Side-chain chemistry at the interface of a minibinder with quinolinate synthase

The site on quinolinate synthase, an enzyme of NAD biosynthesis, posed a problem of mixed chemistry. Nonpolar side chains and exposed backbone lay among both acidic and basic residues, so a binder had to cover the oily patches while accommodating the polar groups beside them. All structures and binding outcomes described here came from computational prediction, and none was measured.

The target sequence was: MDISDELVAEINELRRRRKAIILSHYYQRPEVQDIADFVGDSLQLSRTAAATEAEVIVFCGVHFMAETAAILSPYKTVVLPDLRAGCPMADMAEVESLRSKKAELGDPVVVSYVNTTADVKAESDICCTSANVVRVIESISPDRRILFVPDRNLGAYAARQTGRELVLWPGFCCVHDDILPEHILRAKRKHPEALVVVHPECRPDVIDLADKVASTSGMVQFVRDSSFREFIIGTEEGITHQMGKLCPGKKFYLPSRGMVCGSMKLITLTKVRDALKRLEPRITVPEHIRYRALQSLERMLAL

The starting binder, a helical protein of 72 residues, was: QLKLTKKIEDSFFADILVLVQEFAKTKEESKEIIDKQLNKYIELYPKEEVLKEFKYFVRNYANNELIKSYLD

Each variant was made from, and compared with, the best design up to that point, called the working design. Substituted residues always belonged to the binder, and their contact partners to the target.

The first variant combined L17V, L19M, K40T and L44P. In the first helix, L17 grazed target R84 and L19 lay against V260 and G262. In the second, K40 touched F172, hydrogen-bonded to the C174 backbone and paired with D178, while L44 covered M92, P170 and F172. Introduced into the working design, these changes severely impaired predicted binding, and no reliable complex emerged. Threonine lacks lysine's charge and proline disrupts helices, so either could have contributed.

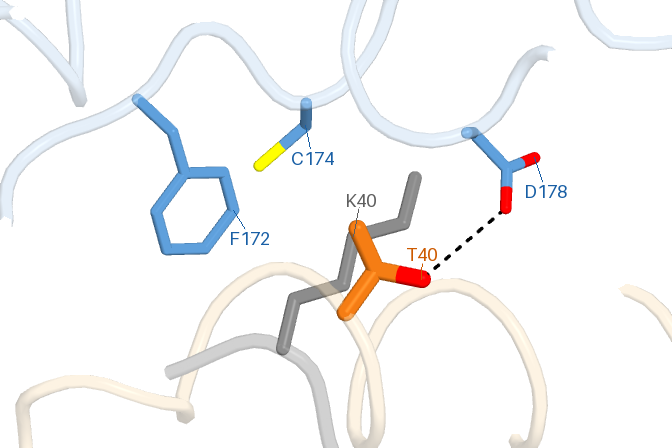
K40T beside F172, C174 and D178, with the old side chain in gray, the new one in orange and target residues in blue. Dashes in these pictures mark polar contacts in a single prediction; the text counts only contacts that most of the models share.

The next variant carried L2V, D15E, K40I and E43D. L2, in the N-terminal loop, brushed target M92, W169 and P170, and D15 hydrogen-bonded to the backbone of G262 and S263. K40 formed its salt bridge with D178, and E43 another with R152. Predicted binding deteriorated sharply, leaving the binder's placement uncertain. Isoleucine could not have kept the D178 bridge, although no single cause was isolated.

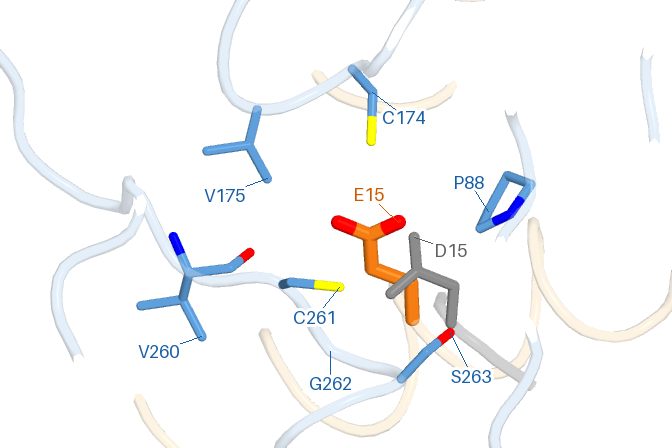
D15E near target P88, V260, C261, G262 and S263.

S11G, E22K, E43K and K52E followed. S11 hydrogen-bonded to target D91, E22 and E43 paired with R29 and R152 respectively, and K52, in the third helix, had no lasting partner. Given these substitutions, the binder was expected to bind far worse, and it found no dependable position. Placing lysines opposite arginines probably turned attraction into repulsion, while glycine removed a hydroxyl and may have loosened the helix.

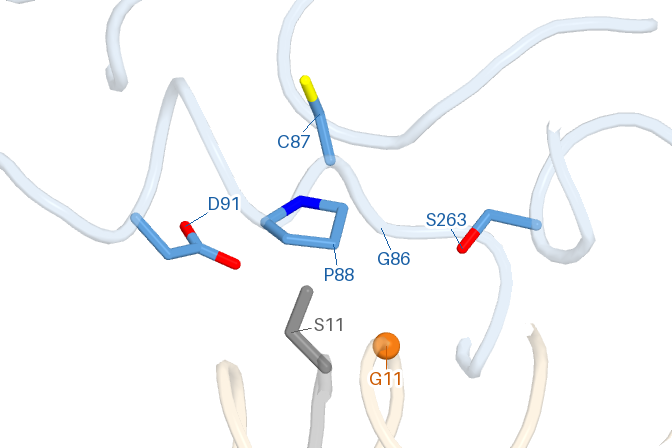
S11G with target G86, P88, D91 and S263.

K7R altered a first-helix lysine that only skimmed target D91 and T117. In modelled binding, this variant was improved. R7 settled against both residues, perhaps because its longer side chain and broad guanidinium group better spanned the gap. Binder K3 also gained a salt bridge with target E96, and binder S11 a contact with G86. The working design now carried R7.

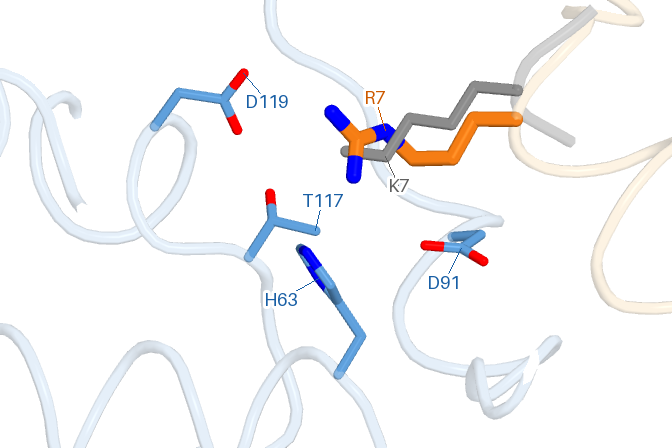
K7R among target H63, D91, T117 and D119.

L2N, F12L, E22P and K40Y were then combined. L2 now rested on target M92, W169 and P170, F12 on P88, and K40 on F172 and C174, with E22 and K40 keeping their salt bridges. Predicted recognition of the target was much poorer, with no credible arrangement of the two chains. Both bridging charges were gone, and a helical proline and a polar residue at position 2 were further plausible liabilities.

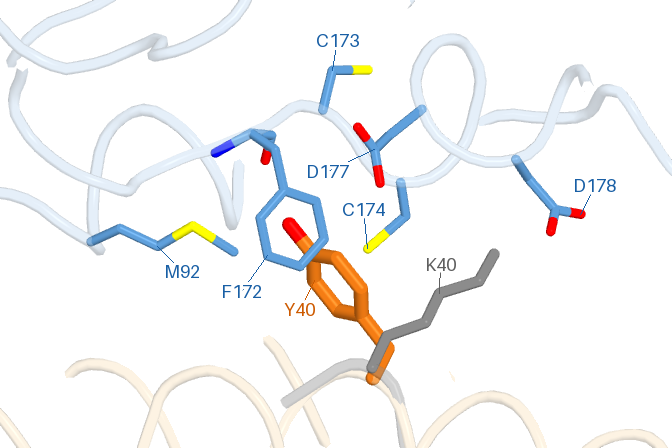
K40Y, laid onto the earlier design's pose, near target F172, C174, D177 and D178.

D15E was next tested alone, lengthening the aspartate that hydrogen-bonded to the target backbone at G262 and S263. In the working design, this change greatly weakened computed binding. E15 touched G262 but lacked those hydrogen bonds, and binder F12 and K40 lost contact with target P88 and C174, respectively. In this background, the extra methylene apparently could not be accommodated without disturbing the fit.

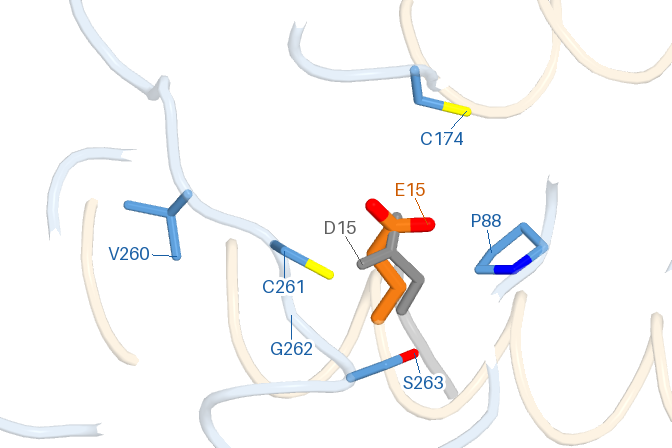
D15E beside target P88, C174, G262 and S263.

E22D shortened the first-helix glutamate paired with target R29. Predicted binding deteriorated after this substitution. D22 still formed the salt bridge, so the contacts did not explain the decline. A less comfortable reach, or aspartate's lower helix propensity, may have been responsible.

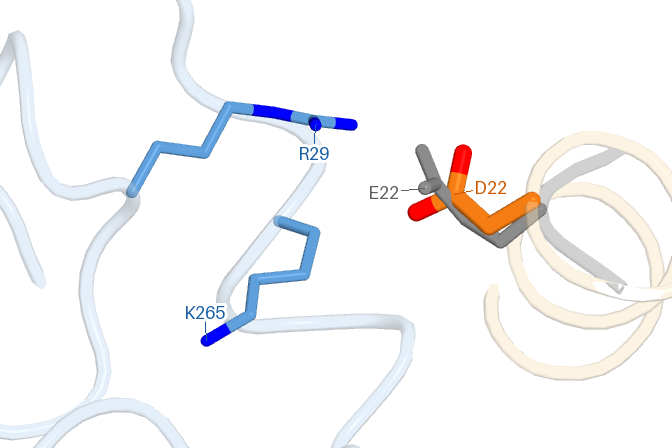
E22D with target R29 and K265.

Another variant joined L2M, K3Q, R7H and Y41L. L2 covered target M92, W169 and P170, K3 paired with E96, R7 lay against D91 and T117, and Y41, in the second helix, met M92 and C174. With these changes, the binder was predicted to bind much worse. M2 retained leucine's partners, but H7 kept only D91, and Q3 and L41 made no persistent contact. Binder D15 gained a contact with G262 and a hydrogen bond to S263, which apparently did not offset the losses.

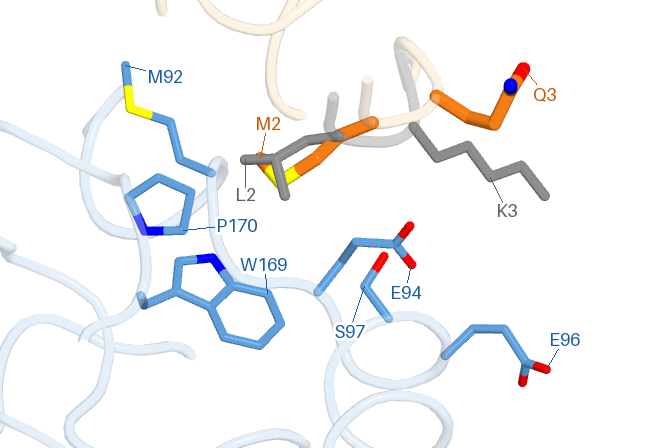
L2M and K3Q near target M92, E96, W169 and P170.

V18H replaced a first-helix valine seated against target G262 and L266. Computed binding of this variant was strongly impaired. H18 kept G262 but met K265 in place of L266, while binder E22 lost its bridge to R29 and binder K40 its contact with C174. The larger, more polar ring probably fitted poorly here and shifted the binder.

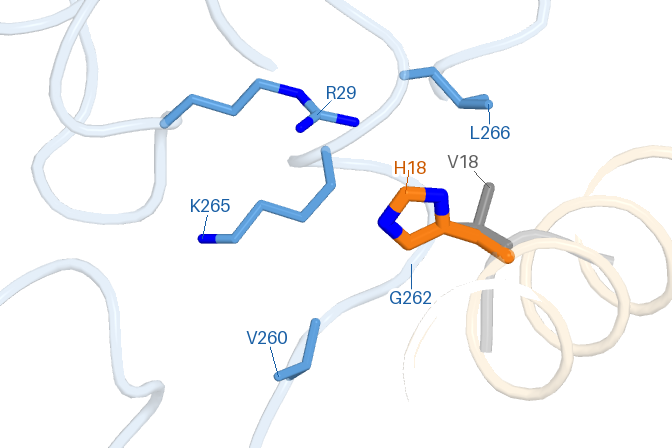
V18H amid target R29, G262, K265 and L266.

I8N, F12V, V18T and Y45V were made together. I8 lay on target P88 and D91, F12 on P88, and V18 on G262 and L266, while Y45, in a loop, lightly touched D91 and M92. Modelled recognition was far poorer, and the complex could not be placed with confidence. Each replacement was smaller or more polar, suggesting a cumulative loss of nonpolar cover.

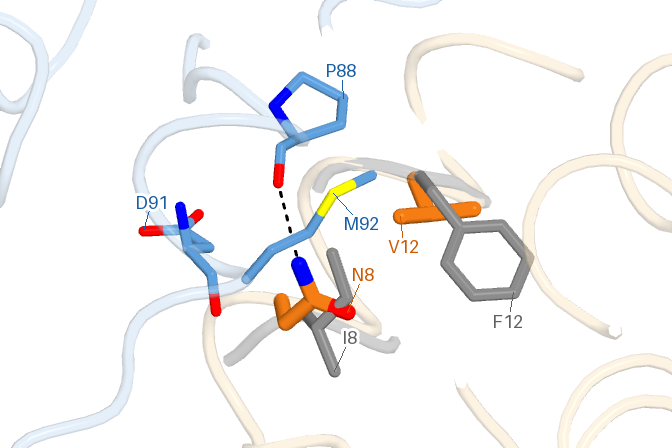
I8N and F12V facing target P88, D91 and M92.

F12Y, L17R, K40R and Y41F came next. F12 touched target P88 and L17 had no regular partner. K40 contacted F172 and C174 and paired with D178, and Y41 met M92 and C174. Placed in the working design, the set boosted predicted binding. Y12 extended to M92 and C174, and R40 stayed on F172 while bridging both D177 and D178, as suits arginine's spread of charge. Binder D15 added contacts with P88 and G262 and a hydrogen bond to S263.

These gains presumably outweighed several costs. F41 left the interface, and binder R17 and R40 lay near the like charges of target R84 and R152. Binder L19 also lost V260, and binder E43 its bridge to R152. No substitution could be credited individually, and all four were carried forward.

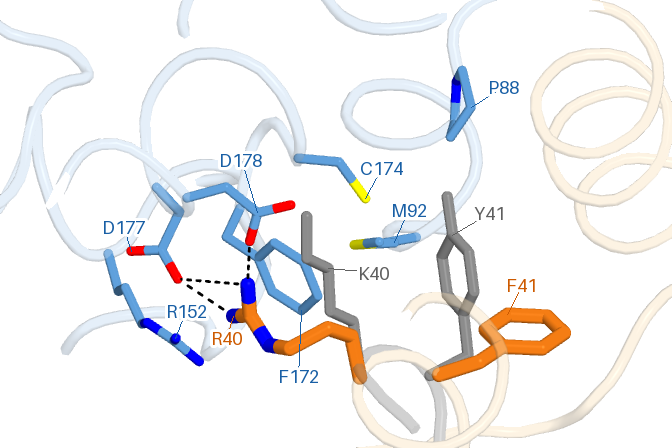
K40R and Y41F with target M92, R152, F172, C174, D177 and D178.

F23L changed a first-helix phenylalanine that now lay across target R257, G258 and V260, with a backbone hydrogen bond to R257. Predicted binding deteriorated markedly, and no trustworthy pose remained. The ring's broad surface seemed to be needed in this particular design.

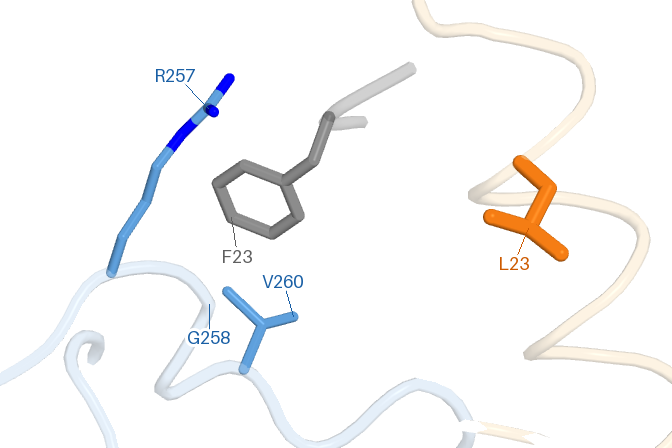
F23L, laid onto the earlier design's pose, beside target R257, G258 and V260.

D15E and F23L were then combined with K36H and Q37M. D15 touched target P88 and G262 and hydrogen-bonded to S263, and F23 covered R257, G258 and V260. In the second helix, K36 paired with D178 and Q37 grazed C174 and D178. So modified, the binder was expected to bind better, and it became the working design. E15 hydrogen-bonded to the G262 and S263 backbone and to the S263 side chain, and touched P88 and C261. H36 hydrogen-bonded to D178 and M37 lay against C174, whereas L23 only brushed its neighbors. Binder L19 regained V260, and binder Y45 lost M92.

Two substitutions that were harmful alone had thus been tolerated. The new second-helix contacts may have compensated for them or seated the binder to suit the longer acid, but the separate contributions were unresolved.

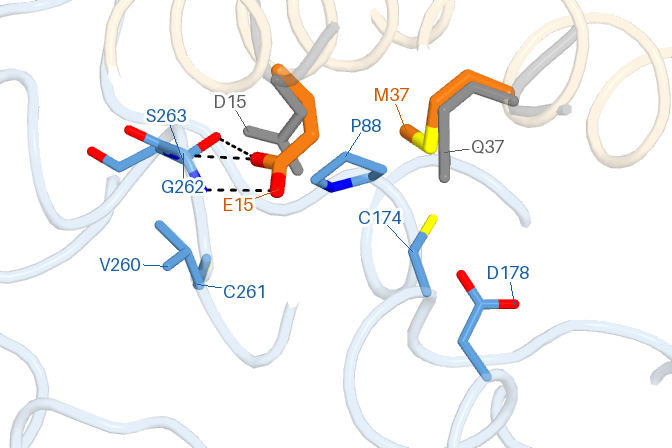
D15E and Q37M near target P88, C174, D178, G262 and S263.

A further variant comprised Y12L, M37Y, R40Q and L44I. Y12 touched target P88 and C174, M37 touched C174, R40 lay on F172 and bridged D177 and D178, and L44 covered M92, P170 and F172. In predicted binding, this variant was heavily impaired. Y37 kept C174, but L12 lost its partners, Q40 retained only F172, and I44 lost P170. Binder T5 gained a hydrogen bond to E94, F41 a contact with M92, and E43 its former bridge to R152. These probably could not replace the aromatic ring at 12 and the charge at 40.

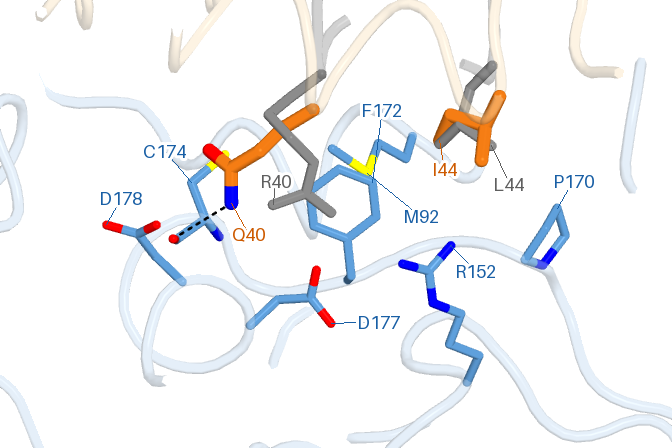
L44I and R40Q with target M92, P170, F172, D177 and D178.

The best design overall therefore carried K7R, F12Y, D15E, L17R, F23L, K36H, Q37M, K40R and Y41F. Its interface was modelled with confidence, and its predicted binding far exceeded that of the start.

Its sequence was: QLKLTKRIEDSYFAEIRVLVQELAKTKEESKEIIDHMLNRFIELYPKEEVLKEFKYFVRNYANNELIKSYLD

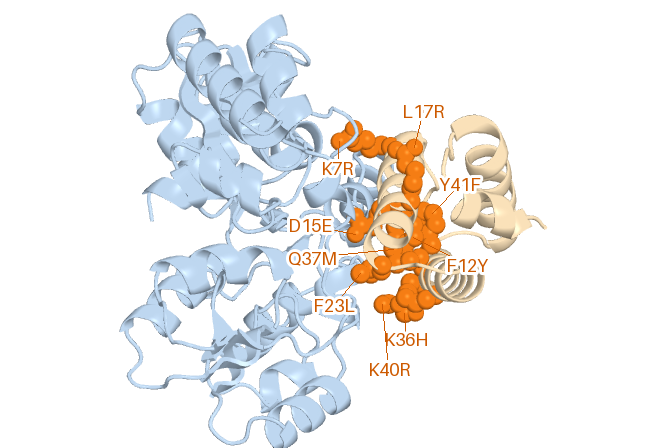
The final complex, with the target in pale blue, the binder in pale orange and side chains that differ from the start as orange spheres.

Taken together, the predictions favored arginine at binder position 7 against target D91, a compact nonpolar residue at 18 against G262 and L266, and glutamate at 22 opposite R29. Evidence from grouped substitutions also favored an aromatic ring at 12 over P88 and a positive charge at 40 facing D177 and D178. The best model retained nonpolar side chains at 2, 8, 19 and 44, serine at 11 and lysine at 3, with histidine at 36 and methionine at 37 beside target D178 and C174.

Position 15 appeared to need an acid able to hydrogen-bond to the backbone at G262 and S263, its best length depending on the rest of the binder, as did the need for phenylalanine at 23. The predictions disfavored histidine at 18 and a shorter acid at 22. Less directly, they also argued against helical prolines, reversed or removed bridging charges, and smaller side chains at 12.